Client: Which surface of the target does this nanobody cover?

Consultant: It covers a mostly helical face of a beta-lactamase from Campylobacteraceae, where hydrophobic patches lie among charged side chains, along with part of a greasy loop near the N-terminus.

Client: Here is the target sequence: MKKITKILVFSIPIFFLGCTAQNQGVKPSATTQSGKQDSQIVQKATTNLAQICDGLSIADCAYKGDKFYNQGDFRSAIYAYDTNCARQDVNSCLKMAKMFEKGEGVSVSKAAALDIYERACYSGNTPSCKDMQRLQK

And here is the starting nanobody: QVQLVESGGGLVQAGGSLRLSCAASGYTLGIYAMGWYRQAPGKERELVAGIRRIDGSTYYADSVKGRFTISRDNAKNTVYLQMNSLKPEDTAVYYCAAEVGYIVPRDYWGQGTQVTVSS

Here is the predicted structure of the unmutated complex.
């Protein structure tokens, strides 16, 4: 299993996300295969996924994310949940946290999941407190 | 939605110190990283220092390494920039910035605080 940091760096966009340089100037592709066309296809899909919920309400984006998740398209699902999480939908944040725990659509990151559970717990989501405590061990 | 408020700027003599603070308020679940940019007159805005929320990993521009230290208080959603051994070349407007999103970062900016280092 390959664990790759994001490699996309534009104009040093905002931060040391470490891995934020995901995908804008880079290439190649472990996933690709036969050279540049596969890389370009992957790049387009990634760009389209950043816009997966453009124009959608929180409810419609959540439905779309759940639909992708249930179809096993975890990459599309986590982009939808990330979009909703940034728009104050705590439930989408929690779904994304579970996906970080399981490595669904992303590499496993217990640190990212714990960060979400901790902040949701302290904001009054009681089930998240149990998940937070579980991951702190 | 995320609102960033900087404080701590001002006028200081070369060799002096300042500490900048940036507090995030509003909806903060989803902030992945915070940090500081600066922009001197006639220059492009440049990243000075950043810190990831989840593990405290830091970044520093080469021009400030060893003199500036970024730190965080996650309970307050606040980051600090301790600036020591200040030089006239550090004179700039310093902007707090936040990245929101664990997968696709979305950038939010404060209004900026002036730091002026006199020789």
């Amino acid at each position: 299993m390959k664990k790759i940091t994001k490699i996309l760096v534009f104009s040093i966009p905002i931060f040391f996300l470490g891995c934020t340089a995901q995908n804008q100037g880079v290439k190649p592709s472990a996933t690709t295969q036969s050279g540049k066309q596969d890389s370009q296809i992957v790049q387009k899909a990634t760009t389209n996924l950043a816009q997966i919920c453009d124009g959608l309400s929180i409810a419609d984006c959540a439905y779309k994310g759940d639909k992708f998740y249930n179809q096993g398209d975890f990459r599309s699902a986590i982009y939808a949940y990330d979009t909703n999480c940034a728009r104050q939908d705590v439930n989408s944040c929690l779904k994304m946290a579970k996906m970080f725990e399981k490595g669904e659509g992303v590499s496993v990151s217990k640190a990212a999941a714990l960060d979400i559970y901790e902040r949701a717990c302290y904001s009054g989501n009681t089930p998240s407190c149990k998940d937070m405590q579980r991951l702190q061990k | 939605q995320v609102q960033l408020v900087e404080s701590g700027g001002g006028l200081v003599q070369a060799g002096g110190s300042l500490r900048l603070s940036c507090a995030a308020s509003g909806y903060t679940l989803g902030i992945y990283a915070m940090g500081w940019y600066r922009q001197a007159p006639g220059k492009e805005r440049e990243l000075v220092a950043g810190i990831r929320r989840i593990d405290g990993s830091t970044y520093y521009a080469d021009s400030v390494k060893g003199r500036f230290t970024i730190s965080r208080d996650n309970a307050k959603n606040t980051v600090y920039l301790q600036m020591n051994s200040l030089k006239p070349e550090d004179t700039a407007v310093y902007y707090c910035a936040a990245e929101v999103g664990y997968i696709v970062p979305r950038d939010y900016w404060g209004q900026g605080t002036q730091v002026t280092v006199s020789s």

How should I read the results?

Consultant: The structures and all effects on binding come from computation, not measurement. Numbering runs sequentially along each chain and follows no antibody scheme. Each variant is built on the running best and compared with it.

Client: What does Y27K/T28V/A97V do to the starting design?

Consultant: It is predicted to be harmless but no better, so it is not kept. In CDR1, Tyr27 lies against target Cys85 and Gln88 and hydrogen-bonds to the Cys85 backbone. Lys27 gives up Cys85, while it and Val28 gain backbone hydrogen bonds to Gln88. Binder position 97 has no steady contact either way. The pose shifts, and the gains and losses may cancel.

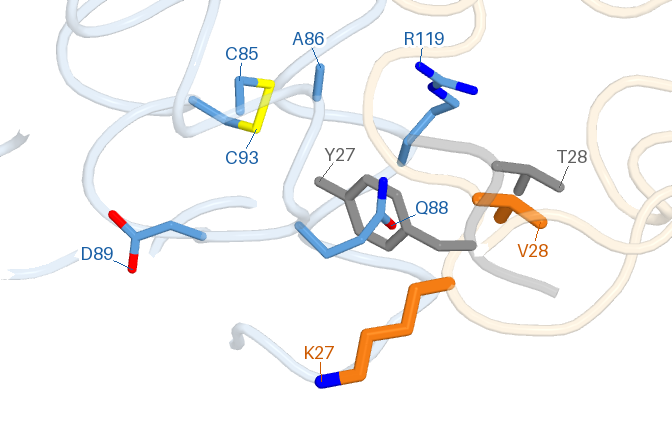
Y27K/T28V near target Cys85, Gln88 and Arg119, with old side chains gray, new ones orange and target residues blue. Only one of the repeated predictions is pictured each time, with dashes for its possible hydrogen bonds; the discussion ignores those that don't recur across predictions.

Client: How about R52T/P105G/D107M?

Consultant: This variant comes out ahead in the prediction and becomes the running best. In CDR3, Asp107 has no steady partner, whereas Met107 rests on target Ile14, which Gly105 also grazes. Thr52 loses arginine's faint contact with that loop. The pose shifts, and binder Arg106 loses its salt bridge to target Asp82. Methionine plausibly suits the greasy loop better than aspartate, but no swap is isolated.

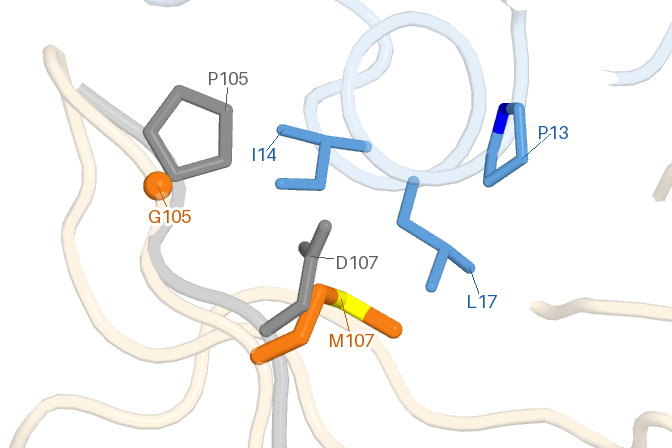
D107M/P105G beside target Pro13, Ile14 and Leu17.

Client: And T52R/Y59L/E99Q?

Consultant: The modelled interface improves, and all three swaps carry forward. In CDR2, the restored Arg52 lies against target Phe16, and Leu59 reaches Phe15 as well as the Phe16 that tyrosine contacts. In CDR3, Gln99 keeps glutamate's contact with target Ile14 and adds hydrogen bonds to the backbone of Phe15 and Phe16. An amide can donate hydrogen bonds where a carboxylate cannot, which may contribute.

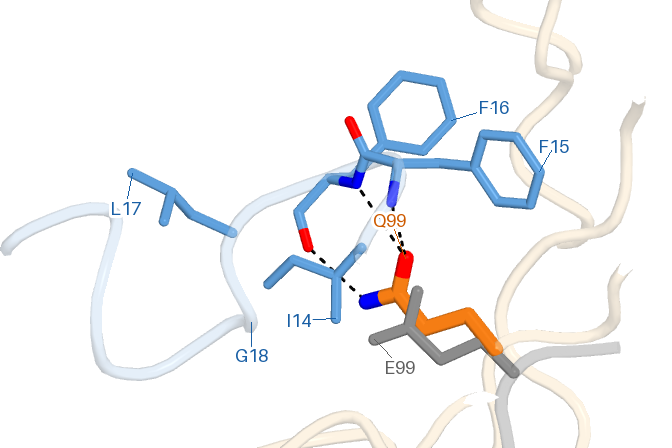
E99Q along the target loop from Ile14 to Gly18.

Client: What happens with T28S/I54T/M107Q?

Consultant: It comes out behind in the prediction and is dropped. Thr54 still meets target Ala111 and Asp115, and Gln107 still meets Ile14 and Phe15, but more polar side chains may suit those spots less well. Ser28 adds a backbone hydrogen bond to target Gln88, while binder Tyr27 loses its hold on Cys85. Any of the swaps could be responsible.

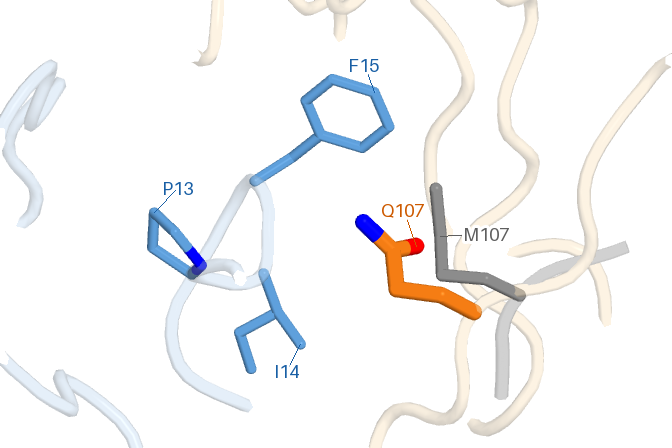
M107Q beside target Pro13, Ile14 and Phe15.

Client: What about Y32M alone?

Consultant: The swap is predicted to be harmful, so Tyr32 stays. This CDR1 ring sits against target Cys19, whereas methionine contacts Gly18, and binder Arg53 stops packing against target Asp115. A rigid ring may support the target loop better than a flexible chain.

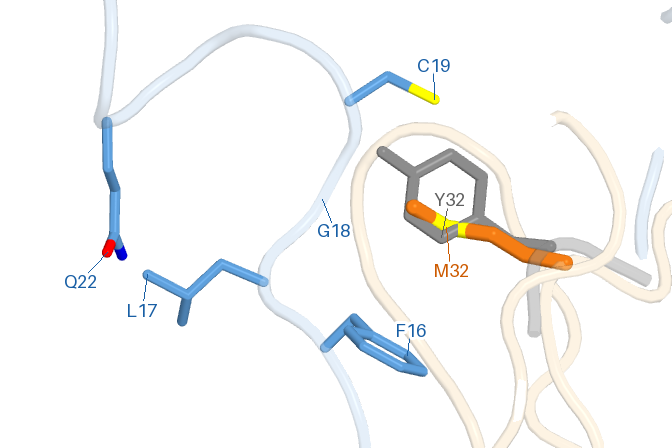
Y32M near target Leu17, Gly18 and Cys19.

Client: How does I51A/I54V/V100W fare?

Consultant: The modelled interface deteriorates sharply, and the running best stands. Ala51 skims target Phe16 as isoleucine does, Val54 adds target Ala112, and Trp100 sits on target Ala86 like the valine it replaces. Binder Tyr27 loses its packing against Cys85, but the contacts do not really explain so large a drop.

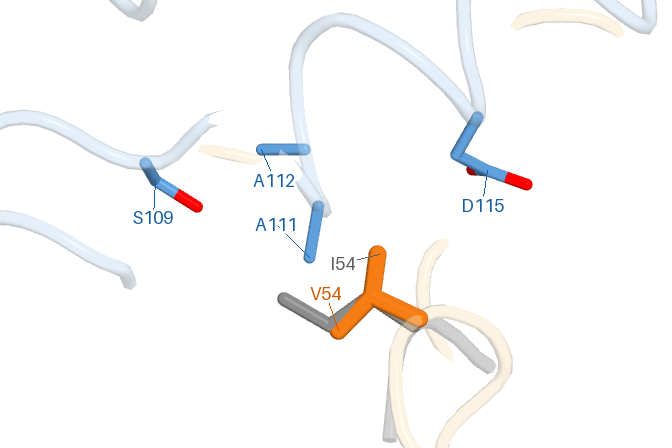
I54V beside target Ala111, Ala112 and Asp115.

Client: And I51V/I103Y/V104D?

Consultant: It comes out far behind in the prediction and is discarded. In CDR3, Tyr103 keeps target Ile78, Tyr79 and Asp82 but loses isoleucine's contacts with Thr20 and Phe100. Val104 nestles against target Ala50 and Tyr79, with a backbone hydrogen bond to Asp82; Asp104 only brushes Ala50 and Asp82. A carboxylate on a hydrophobic patch beside another acid is a plausible liability, though it is not tested alone. Val51 changes little at the interface.

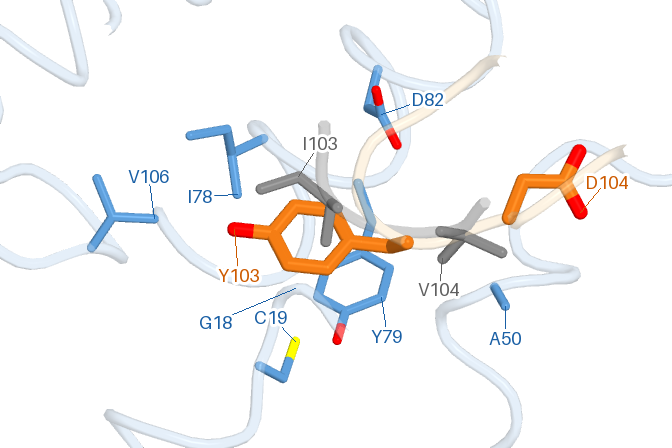
I103Y/V104D among target Ala50, Ile78, Tyr79 and Asp82.

Client: What does I54Y do?

Consultant: It is predicted to be harmless, with no advantage, so Ile54 remains. Tyrosine keeps target Ala111 and Asp115 and adds Ala112, while binder Ile103 loses target Phe100. This position seems to have room for an aromatic ring.

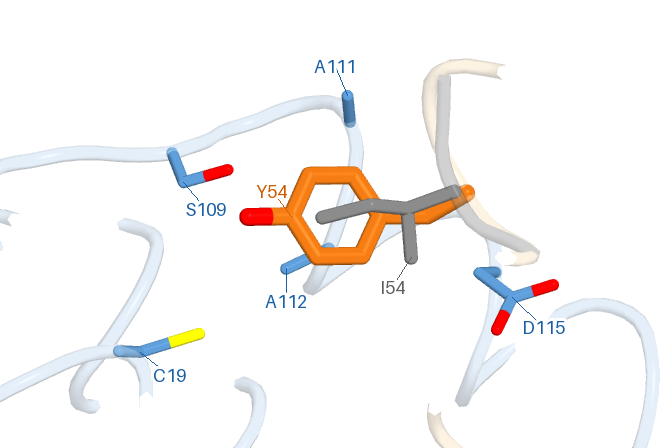
I54Y beside target Ala111, Ala112 and Asp115.

Client: What about R53D?

Consultant: This swap is predicted to be helpful and joins the running best. Arg53 in CDR2 forms a salt bridge with target Asp115 but sits near the positive Arg119. Aspartate reverses that arrangement, pairing with Arg119 while lying near Asp115. Binder framework Lys76 now bridges to Asp115, so both target charges have partners. That may outweigh the remaining repulsion and the loss of CDR1 backbone hydrogen bonds to Arg119.

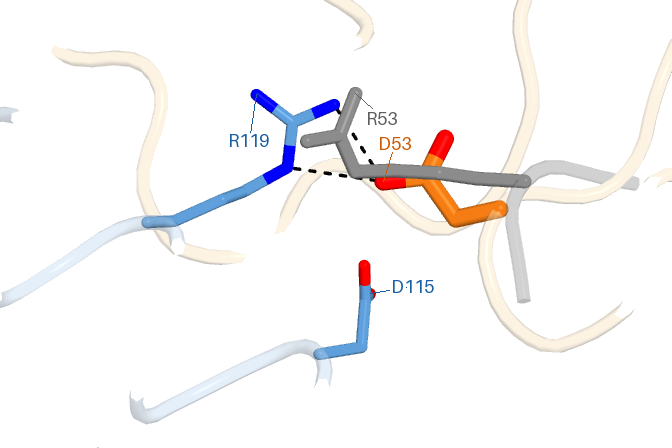
R53D next to target Asp115 and Arg119.

Client: How does Y27L/T28E/Y102L compare?

Consultant: The modelled interface deteriorates badly, and none of the swaps is kept. Tyr102 in CDR3 lies among target Met96, Phe100, Ala112 and Ile116 and hydrogen-bonds to Asp115. Leucine retains the backbone hydrogen bonds and much of the packing but loses Ala112 and Asp115, probably for want of reach and a hydroxyl. Leu27 also loses target Cys85, while Glu28 gains a backbone hydrogen bond to Gln88, so position 102 cannot take all the blame.

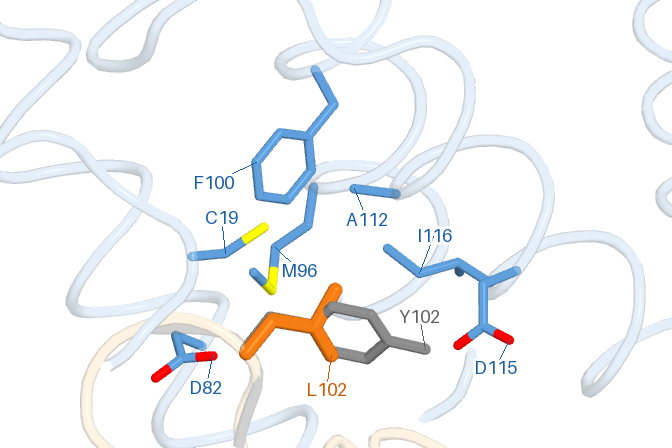
Y102L among target Met96, Phe100, Ala112, Asp115 and Ile116.

Client: And Y27R/I51L/R52L?

Consultant: That variant is predicted to be very harmful and is set aside. Arg27 holds target Gln88 but not Cys85, Leu51 loses a faint contact with target Phe16, and Leu52 still lies against Phe16. The pose shifts, binder Gln99 loses its hydrogen bonds to the target loop, and binder Tyr32 leaves Cys19. The damage may come from this wider rearrangement.

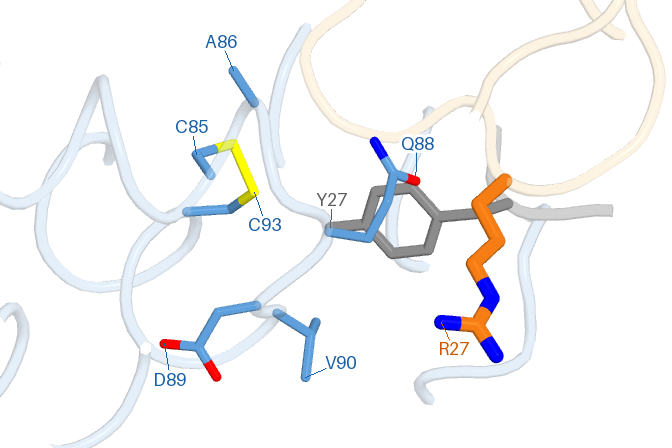
Y27R near target Cys85, Gln88 and Val90.

Client: What happens with I54K?

Consultant: It comes out far behind in the prediction, so isoleucine stays. Ile54 covers target Ala111, Ala112 and Asp115, whereas lysine hardly reaches Ala111 and makes no salt bridge with Asp115. Binder Asp53 also loses its packing there. The small alanine patch seems to prefer a nonpolar surface to a charged tip.

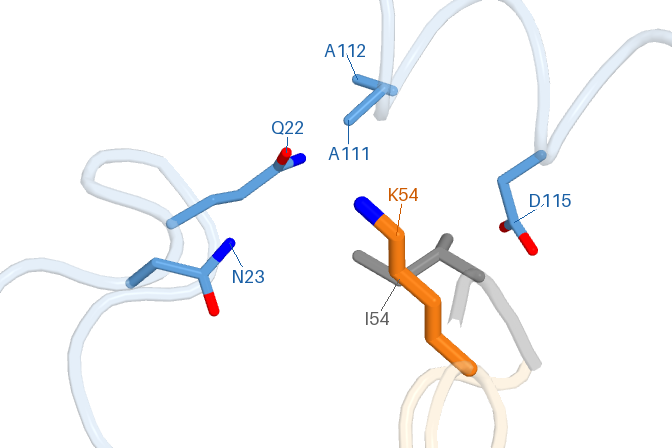
I54K beside target Ala111, Ala112 and Asp115.

Client: How about R52M?

Consultant: The modelled interface deteriorates greatly, and Arg52 is retained. Methionine keeps target Phe16 and even adds Phe15, so the local contacts do not explain the result. The pose shifts, however, separating binder Tyr27 from target Cys85 and binder Tyr32 from target Cys19. Arginine may help set the orientation of this running best, although an earlier variant comes out ahead with threonine here.

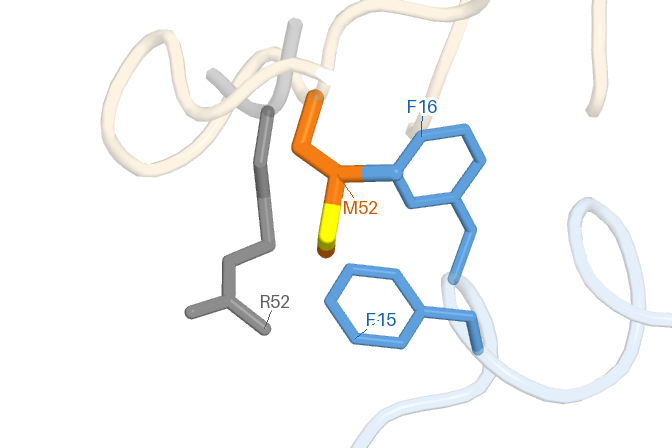
R52M beside target Phe15 and Phe16.

Client: What does G35R do?

Consultant: It is predicted to be strongly harmful and is not adopted. Gly35 in CDR1 lightly touches target Phe15, while arginine finds no steady partner. The pose moves, and binder Tyr27 and Tyr32 again lose their target cysteines. There may be too little room for a long, charged side chain.

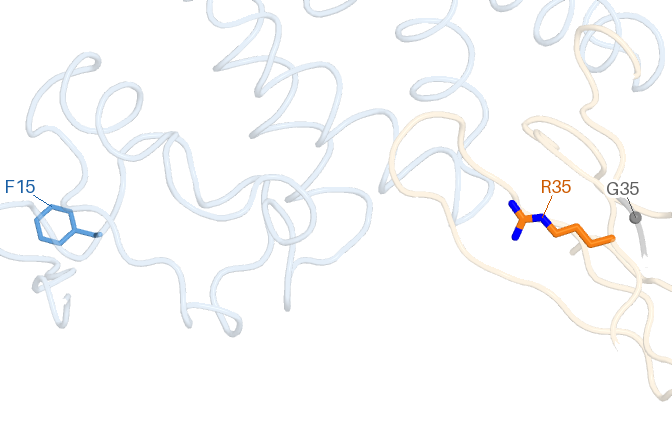
G35R near target Phe15.

Client: And G101P?

Consultant: It falls far behind in the prediction, so glycine stays. Gly101 in CDR3 only grazes target Asp82, and the proline variant cannot be placed reliably, leaving its contacts unknown. Proline restricts the backbone and might distort the neighbouring binder residues that hydrogen-bond to Asp82, but that is conjecture.

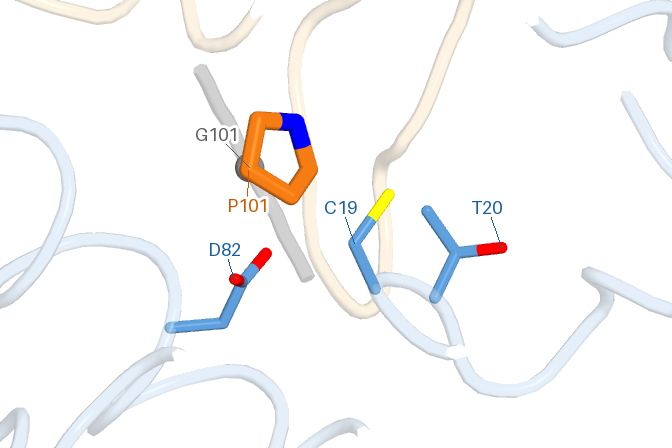
G101P near target Cys19, Thr20 and Asp82.

Client: How does M34F/L59Y/V104D fare?

Consultant: The modelled interface deteriorates steeply, and the running best is unchanged. Phe34 makes only glancing contact with the target loop, much like methionine, and Tyr59 loses leucine's contact with target Phe16. Asp104 keeps target Ala50 and the backbone hydrogen bond to Asp82 but loses Tyr79. Both variants containing V104D lose that contact and fall far behind, which casts suspicion on the swap without isolating it.

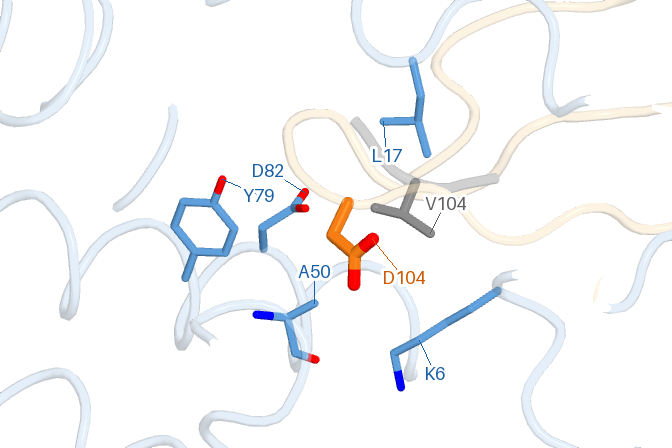
V104D near target Ala50, Tyr79 and Asp82.

Client: Which design is best overall?

Consultant: The one carrying R53D/Y59L/E99Q/P105G/D107M. It comes out far ahead of the start in the prediction, with a confidently modelled interface. Its sequence is: QVQLVESGGGLVQAGGSLRLSCAASGYTLGIYAMGWYRQAPGKERELVAGIRDIDGSTLYADSVKGRFTISRDNAKNTVYLQMNSLKPEDTAVYYCAAQVGYIVGRMYWGQGTQVTVSS

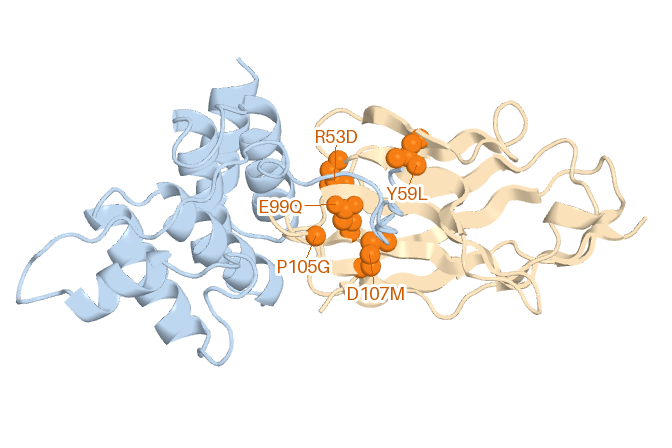
The whole final complex, with the target pale blue, the binder pale orange and side chains that differ from the start as orange spheres.

Client: So what does this target want from a binder?

Consultant: The predictions favor a CDR3 that lays Tyr102, Ile103 and Val104 on the hydrophobic parts of the helices and offers its backbone to target Asp82, with the tyrosine hydroxyl reaching Asp115. Along the target loop from Ile14 to Phe16, they favor nonpolar Leu59 and Met107 and the neutral amide of Gln99, though these arrive in combined swaps, together with Arg52. Binder Asp53 and Lys76 supply opposite charges for target Arg119 and Asp115. Position 54 does best with a sizeable uncharged side chain, isoleucine or tyrosine, and the binder's aromatic Tyr27 and Tyr32 cover target Cys85 and Cys19.

The predictions argue against lysine at binder position 54, methionine at 32 or 52, arginine at 35, proline at 101 and probably an acid at 104. They also favor checking the whole interface after each swap, since a contact gained locally can come with losses elsewhere.